Minibinder designs against adenodoxin from Zymomonas

Target, adenodoxin: MSVTVLFIDQQQKKITCQAEKGDKLLDVIHKAGLPIEGTCEGALTCATCHVVIEADNFRQLEAASDIEEDMLDLAFDVEPTSRLACQVYLPDCQHFTVLFPTRFLKRADGSRPFFGKYLS

Starting binder: SRLRELLEAFEKVVAEFRKINEEPPTPEEMNRFRSLLRRLVHRAWLLPPSQSRRLEEMIREFRRMAREARFPELREDIEYVIRELEKVLRSQ

Co-folded model of the target and the binder:
């Protein structure tokens, strides 16, 4: 089953690619040539594959494991629908939208909590 | 169930809030509280639309918690979560 995956980077550039239901999102990212490392290759010992999933697509995913949540606590700029791409498998959907994390710097003020580690 | 997981996450948030709402929270205490809040919001996004009334009740509890917060850091984080949960309701 074909899934159109839309990646939106920090500059709002859009990249689309075709994937299949059940594909691991990190593999799709790498096939698309996108600069997401995934250093631990899914071992859940790093957070370098941190992405933000569009809310409707997020609802279709299985809940993150406790181990994934522990690793997300170490990521910068975590959002309410953040996941680790190495743990995400494409659901039965026509469109799946992934945003690369944006950094909420200290200048975005303390009025918005950062979920995960604060810079200061 | 997804509802059960959300309610369990909420219980952890309430327990931690009561513990840290006594003295100005340390950075470590804030990090733990924010971790619990993030996990709650993740669970709220997974809640089926048929359970939206339970989410509305939880938002009211968060509003009470914000009023009881003795420190601005706690209040600001709770208010942010309320806005995120309201987004979840609107998306349903």
């Amino acid at each position: 089953m074909s899934v159109t995956v839309l990646f939106i980077d920090q500059q709002q550039k859009k990249i689309t690619c075709q994937a299949e239901k059940g594909d691991k999102l990190l593999d799709v990212i790498h096939k698309a040539g996108l600069p997401i490392e995934g250093t631990c290759e899914g071992a859940l010992t790093c957070a370098t594959c941190h992405v933000v999933i569009e809310a409707d697509n997020f609802r279709q995913l299985e809940a993150a494991s406790d181990i994934e949540e522990d690793m997300l606590d170490l990521a910068f700029d975590v959002e309410p629908t953040s996941r680790l791409a190495c743990q995400v498998y494409l659901p039965d959907c026509q469109h799946f939208t992934v945003l690369f994390p944006t950094r909420f710097l200290k200048r975005a003020d303390g009025s918005r909590p950062f979920f995960g580690k604060y810079l200061s | 169930s997804r509802l059960r997981e959300l309610l369990e996450a909420f219980e952890k948030v309430v327990a931690e809030f009561r513990k840290i709402n006594e003295e100005p929270p340390t950075p470590e205490e804030m990090n733990r509280f924010r971790s619990l809040l993030r996990r709650l919001v993740h669970r709220a996004w997974l809640l089926p639309p048929s359970q939206s009334r339970r989410l509305e009740e939880m938002i009211r509890e968060f509003r009470r918690m914000a009023r009881e917060a003795r420190f601005p850091e706690l209040r600001e984080d709770i208010e942010y979560v309320i806005r995120e949960l309201e987004k979840v309701l609107r998306s349903q």

All structures here are computed, and every binding outcome is a prediction drawn from a modeled interface rather than a measurement.

1. Editing Arg34 to Trp and His42 to Tyr, both in binder helix 2, gives a large predicted loss against the starting binder, the first parent. Arg34 has no stable contact in the parent, while His42 rests against target Phe58 and Pro80 and hydrogen-bonds to Glu69 and the Pro80 backbone. The variant cannot be placed reliably on the target. Tyrosine may be too long for this site, but the two edits cannot be separated.

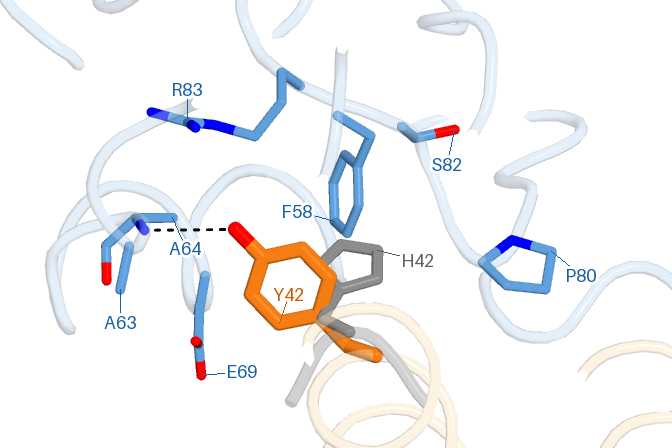
His42 to Tyr near target Phe58, Glu69 and Pro80, with the old side chain gray, the new one orange and target residues blue. Each close-up shows one of several predicted models, with close polar atoms joined by dashes; the text follows the consensus of the predictions, so the two can differ.

2. Val41 to Tyr, alone in binder helix 2, is predicted to impair binding. The parent's valine makes a nonpolar contact with target Pro80, and the variant has no dependable binding geometry. A compact side chain probably fits against the proline better than a long aromatic one.

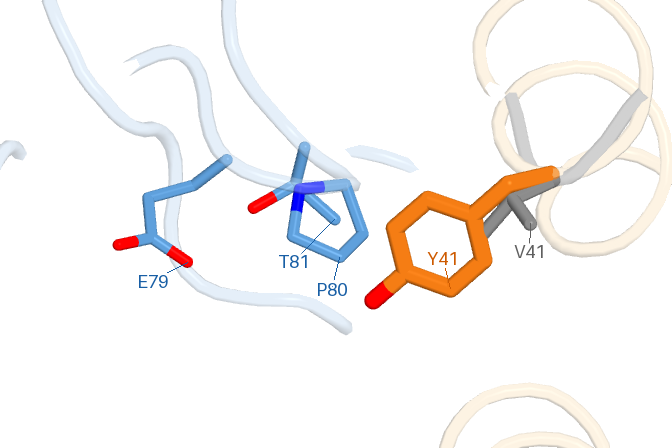
Val41 to Tyr, overlaid on the parent's pose, with target Glu79, Pro80 and Thr81.

3. Ser35 to His in binder helix 2, with Leu47 to Trp in the following loop, is expected to reduce affinity sharply. Ser35 hydrogen-bonds to target Asp73 in the parent, and Leu47 only grazes target Arg59. The variant's placement is uncertain, so its contacts cannot be read. Both edits add bulk, and histidine may not reproduce the short hydroxyl-to-carboxylate bond.

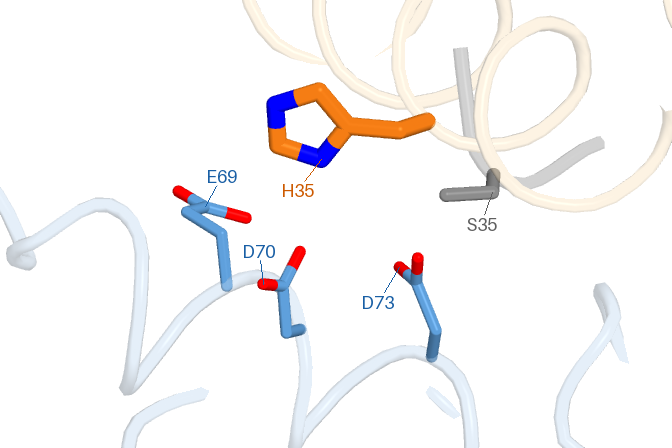
Ser35 to His beside target Glu69, Asp70 and Asp73.

4. A large predicted loss follows Arg39 to Gln in binder helix 2 and Leu47 to Ile in the loop. The parent's Arg39 lies along target Glu69 and forms salt bridges with Asp70 and Asp73, whereas Leu47 is peripheral. No trustworthy pose emerges. Removing a positive charge from this acidic patch seems the likelier cause, though it is not isolated.

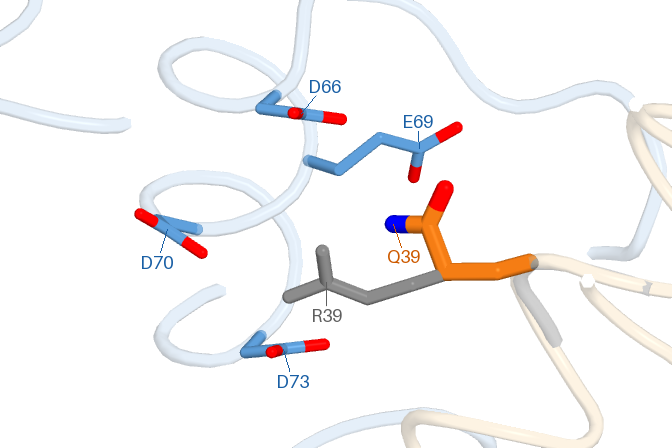
Arg39 to Gln, superposed on the parent's pose, facing target Asp66, Glu69, Asp70 and Asp73.

5. Arg43 to Asp in binder helix 2, together with Gln92 to Ala at the C terminus, is predicted to weaken binding greatly. In the parent, Arg43 forms a salt bridge with target Glu69, and Gln92 just brushes target Arg59. The variant does not settle convincingly on the target. Aspartate would put a negative charge near Glu69, plausibly turning attraction into repulsion.

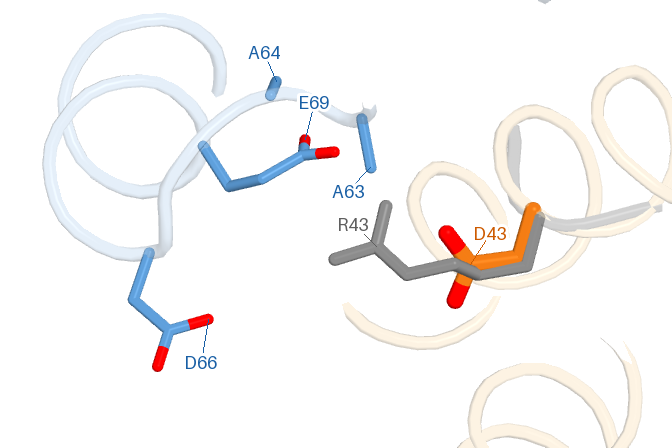
Arg43 to Asp, overlaid on the parent's pose, near target Ala63, Asp66 and Glu69.

6. Arg54 to Glu, in binder helix 3, gives a predicted gain. Neither side chain has a persistent contact with the target. Elsewhere, binder Arg2 gains a hydrogen bond to the backbone of target Arg59, and binder Trp45 comes against target Pro80. The effect appears indirect, and the contacts do not show how it arises. This design becomes the parent.

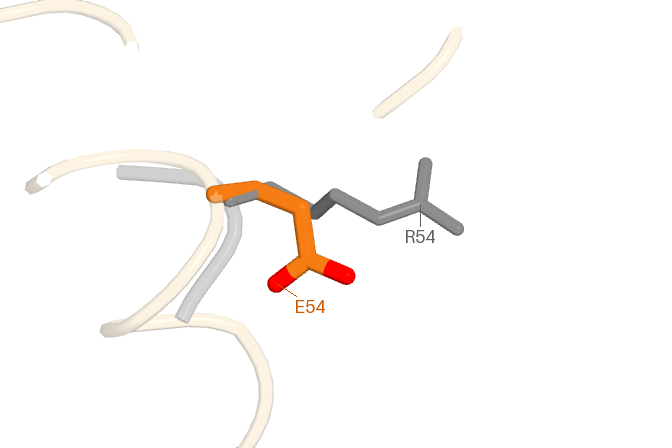
Arg54 to Glu, with no target residue near enough to be drawn.

7. Arg38 to Gln in binder helix 2 and Glu84 to Arg in helix 4 are expected to hurt binding badly. The parent's Arg38 forms salt bridges with target Glu69 and Asp73, hydrogen-bonds to the Glu69 backbone, and lies against Leu72 and Val78. Binder Glu84 touches target Pro80. The variant has no reliable pose. Neutral glutamine cannot supply the salt bridges, although the charge reversal at 84 may also contribute.

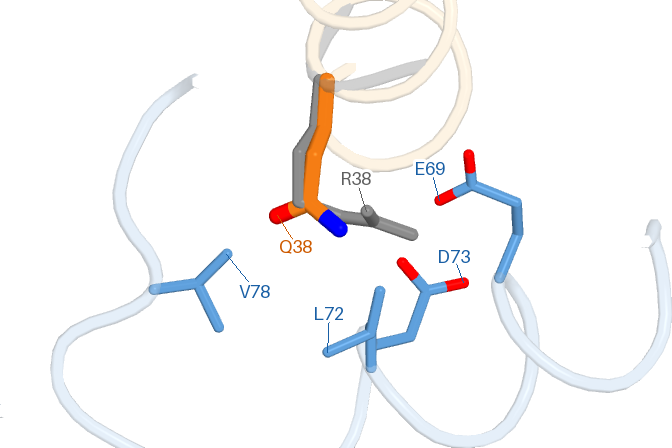
Arg38 to Gln, superposed on the parent's pose, among target Glu69, Leu72, Asp73 and Val78.

8. Pairing Arg39 to Ser with Glu84 to Asp, in binder helices 2 and 4, brings a large predicted loss. Serine lacks the charge and reach that link Arg39 to target Asp70 and Asp73, and aspartate shortens the side chain that meets Pro80. The complex is too uncertain to give new contacts. As in design 4, a neutral residue at 39 accompanies the loss, which suggests that the charge matters.

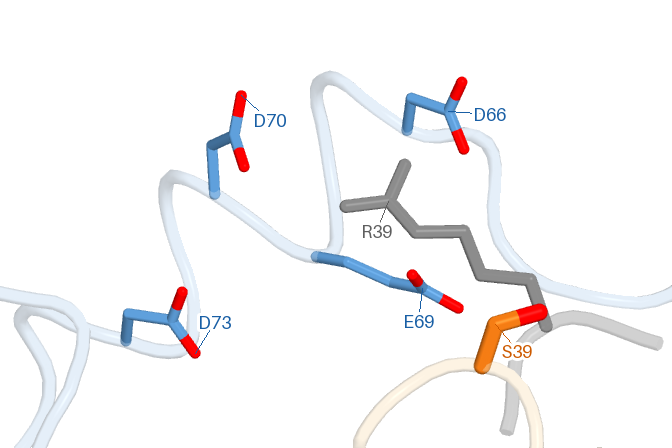
Arg39 to Ser opposite target Asp66, Glu69, Asp70 and Asp73.

9. Arg2 to Gln in binder helix 1, combined with Arg38 to Gln in helix 2, is predicted to impair binding. Arg2 hydrogen-bonds to the backbone of target Arg59 and Leu61, while Gln2 merely skims Ala63. Gln38 hydrogen-bonds to Asp73 and touches Val78 and Phe115, but both salt bridges and the bond to the Glu69 backbone are gone. New contacts, including binder Val81 against target Phe115, apparently do not compensate. Either arginine could account for the loss.

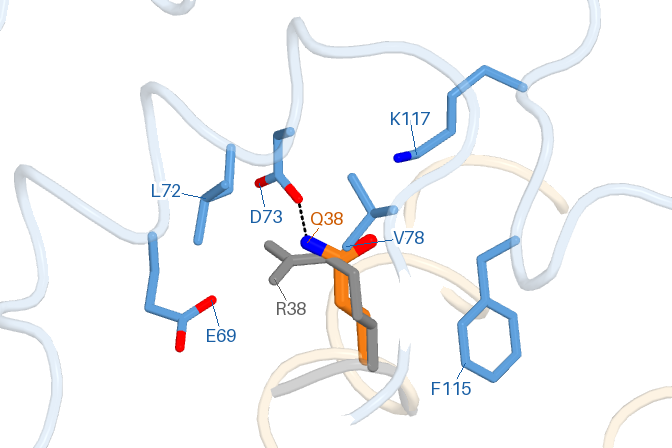
Arg38 to Gln, with the parent overlaid on the new pose, near target Glu69, Asp73, Val78 and Phe115.

10. His42 to Ser in binder helix 2 and Glu84 to Met in helix 4 yield a large predicted gain. Ser42 keeps the contact with target Pro80 and the hydrogen bond to its backbone, while giving up histidine's bonds to Glu69 and the Glu79 backbone. Met84 meets Pro80 as glutamate did, and binder Arg38 trades target Leu72 for Glu79. A smaller residue at 42 may let the helix seat better, consistent with design 1, and methionine removes a charge beside a nonpolar ring. Neither edit can be credited alone, and both are carried forward.

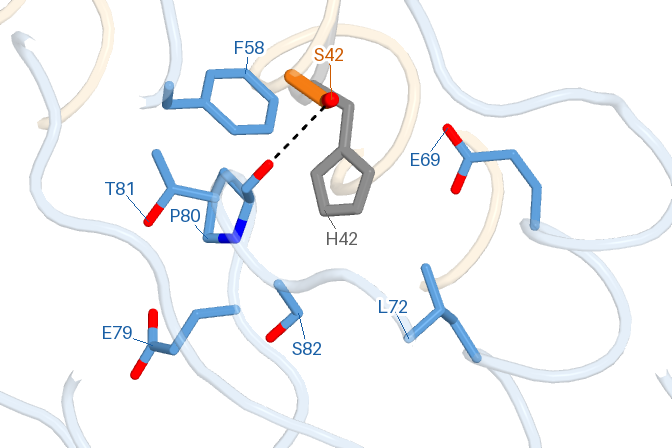
His42 to Ser near target Phe58, Glu69, Glu79 and Pro80.

11. Leu46 to Gln in binder helix 2, with Val81 to Thr in helix 4, is expected to enhance affinity. Leucine lies against target Phe58, Arg59 and Ala63. Glutamine keeps the Phe58 contact and hydrogen-bonds to the backbone of Phe58 and Leu61, which a hydrocarbon side chain cannot do. Thr81 lightly touches target Phe114, where valine had no stable partner. Binder Arg34 and Leu37 also reach Phe114, and Ser42 reaches Phe58, though Arg43 loses a bond to the target Ala64 backbone. The glutamine's bonds are a plausible source of the gain, but are not tested alone. Both edits join the parent.

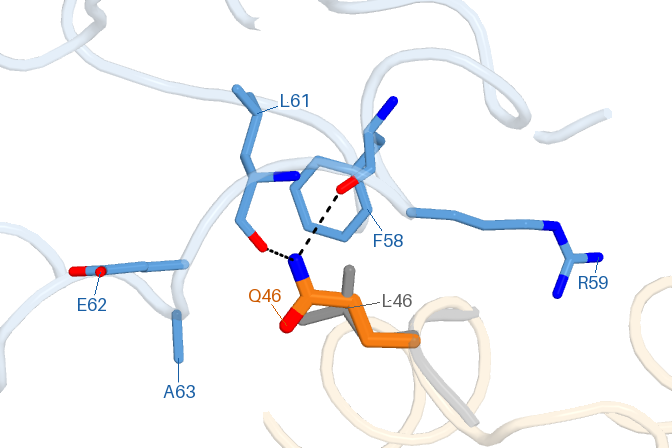
Leu46 to Gln, with the parent superposed on the new pose, beside target Phe58, Arg59, Leu61 and Ala63.

12. Val41 to Tyr and Met84 to Ser, in binder helices 2 and 4, are predicted to weaken binding severely. In the current parent, Val41 touches target Pro80 and Phe115, and Met84 touches Phe115 and Leu119. Tyr41 retains only Pro80, Ser84 has no lasting contact, and binder Arg38 loses target Glu79 and Phe115. Tyrosine alone is a predicted loss in design 2, so poor fit at 41 probably explains at least part of this result.

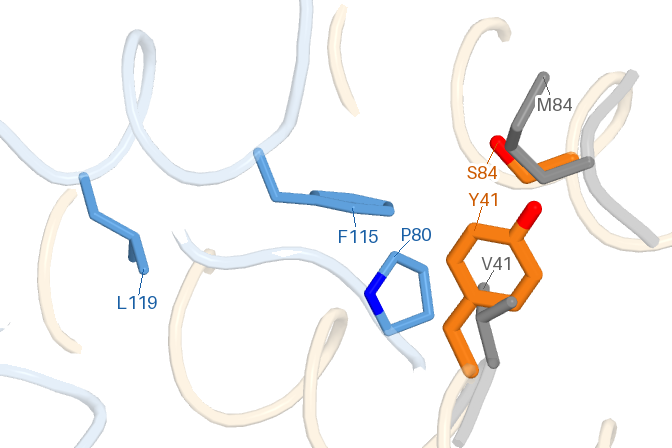
Val41 to Tyr and Met84 to Ser, with target Pro80, Phe115 and Leu119.

13. Arg34 to Ile and Gln46 to Tyr, both in binder helix 2, give a predicted loss. The binder shifts, and position 34 moves from target Phe114 to Phe115 and Tyr118. Tyr46 lies against Phe58, Arg59 and Ala63 without glutamine's backbone hydrogen bonds. Binder Pro27, Met30 and Asn31 pick up the target's C-terminal tail, while binder Arg2 loses its bond to target Arg59 and Ser42 leaves Phe58. The new arrangement seems a poorer fit, but either edit could drive it.

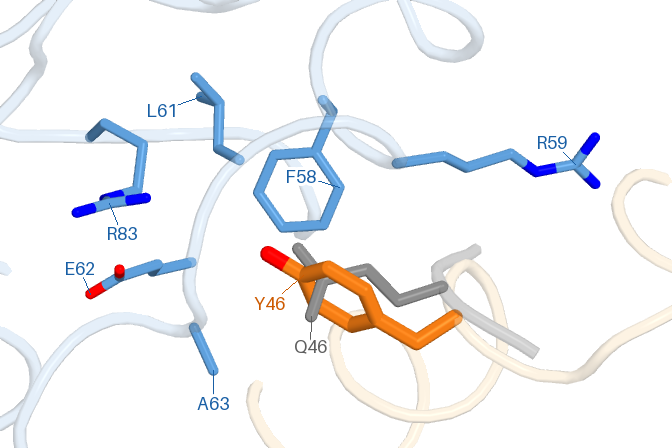
Gln46 to Tyr near target Phe58, Arg59, Leu61 and Ala63.

14. Ser35 to Val with Arg43 to Tyr, both in binder helix 2, is expected to reduce affinity substantially. Valine still touches target Asp73 but has no hydroxyl to bond with it. Arg43 contacts Ala63 and forms a salt bridge with Glu69, whereas tyrosine only grazes Glu69. Binder Arg38 also loses its bond to the Glu69 backbone. Each edit removes a polar partner from a target carboxylate, which likely explains the loss.

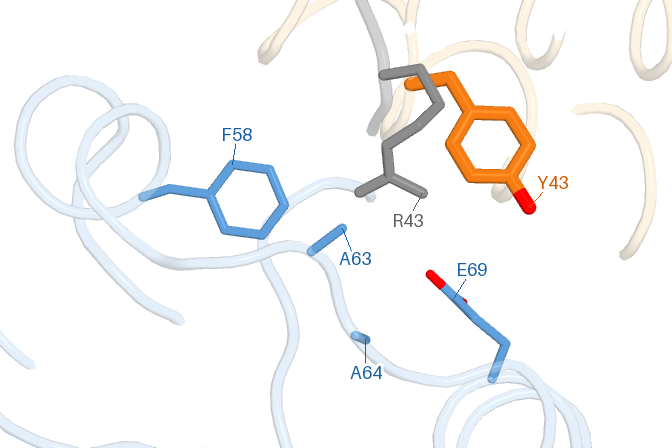
Arg43 to Tyr with target Phe58, Ala63, Ala64 and Glu69.

15. Trp45 to Tyr and Gln46 to Phe, at the end of binder helix 2, leave predicted binding about unchanged. Tyr45 preserves tryptophan's contacts with target Ala55, Phe58, Arg59 and Thr81, and the main-chain hydrogen bond to Arg59. Phe46 gives up glutamine's hydrogen bonds and lies against Phe58, Arg59 and Ala63. The pose shifts, and binder Val88 and Ser91 gain main-chain bonds to target Arg59 as Arg2 loses its bond there. These changes may offset one another, so an aromatic residue at 46 is not always costly. The parent is retained.

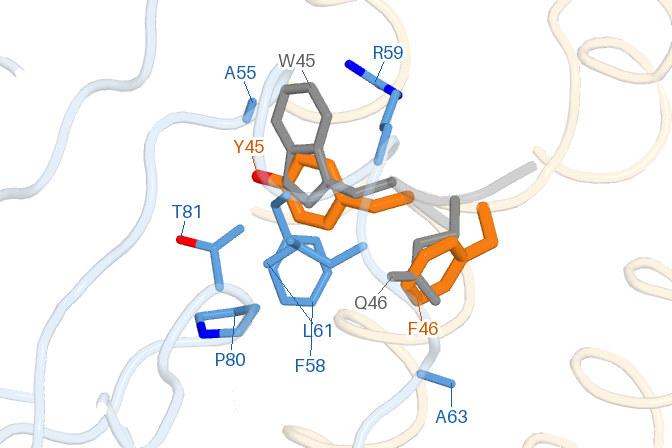
Trp45 to Tyr and Gln46 to Phe around target Ala55, Phe58, Arg59, Ala63 and Thr81.

16. Arg43 to Lys in binder helix 2, with Arg64 to Glu in helix 3, is expected to hurt binding. Lysine keeps the positive charge, yet loses the salt bridge with target Glu69 and scarcely reaches Ala63. Binder position 64 has no consistent target contact before or after. Arginine's reach and broad guanidinium group may matter at 43, although an indirect effect from 64 remains possible.

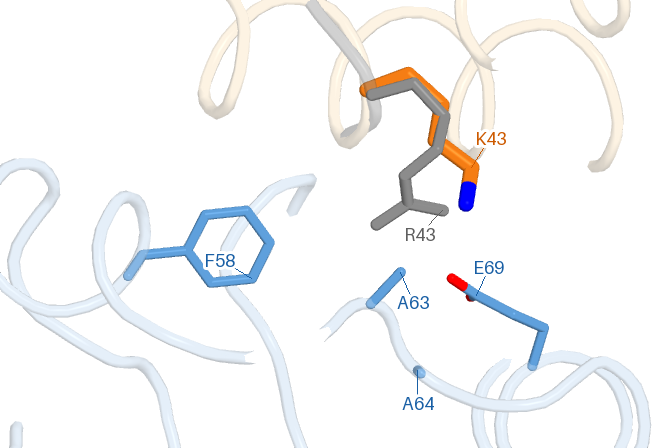
Arg43 to Lys near target Phe58, Ala63, Ala64 and Glu69.

17. Tyr80 to Ala and Met84 to Ala, both in binder helix 4, produce essentially no predicted change. Tyr80 contacts target Phe114 and Phe115 and hydrogen-bonds to the Phe115 backbone, while Met84 contacts Phe115 and Leu119. Neither alanine keeps a stable contact, and binder Arg38 also leaves Phe115. These links to the target's tail therefore appear to contribute little, which points further toward Tyr41 as the problem in design 12. The parent stays.

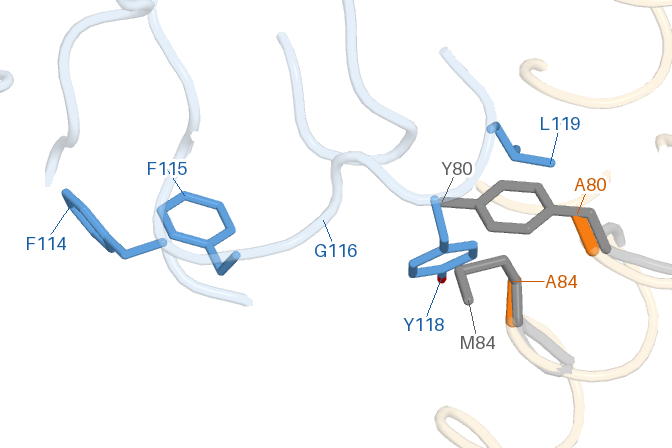
Tyr80 to Ala and Met84 to Ala beside target Phe114, Phe115 and Leu119.

Design 11 is the best overall, with a confidently modeled interface and a large predicted gain over the start. It carries His42 to Ser, Leu46 to Gln, Arg54 to Glu, Val81 to Thr and Glu84 to Met.

Final binder: SRLRELLEAFEKVVAEFRKINEEPPTPEEMNRFRSLLRRLVSRAWQLPPSQSRELEEMIREFRRMAREARFPELREDIEYTIRMLEKVLRSQ

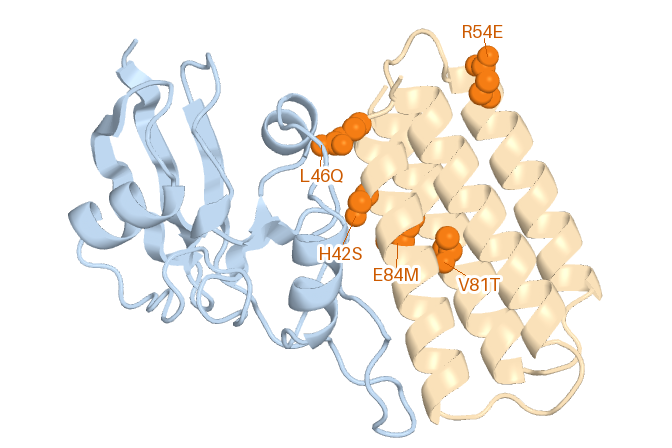
The final complex, with the target pale blue, the binder pale orange and side chains that differ from the start as orange spheres.

For this target, the predictions favor an interface carried by binder helix 2. Against the acidic patch of target Glu69, Asp70 and Asp73, they favor arginine at binder positions 38, 39 and 43 and a small hydrogen-bond donor, serine, at 35. Every design that replaces one of these is a predicted loss, even with lysine at 43, though each also carries a second edit.

Around target Pro80 and Phe58, the predictions favor compact binder residues, valine at 41 and serine at 42. An aromatic ring at 45 lies against target Ala55, Phe58, Arg59 and Thr81. Glutamine at 46 bonds to the neighboring target backbone, although phenylalanine does about as well when paired with Tyr45. Away from the interface, glutamate is favored at 54 for reasons the contacts leave unclear.

Binder positions 80 and 84, facing the target's tail, tolerate alanine together, so large side chains there appear optional. The predictions argue most against removing positive charge opposite the acidic patch and placing tyrosine at 41 or, less certainly, at 42.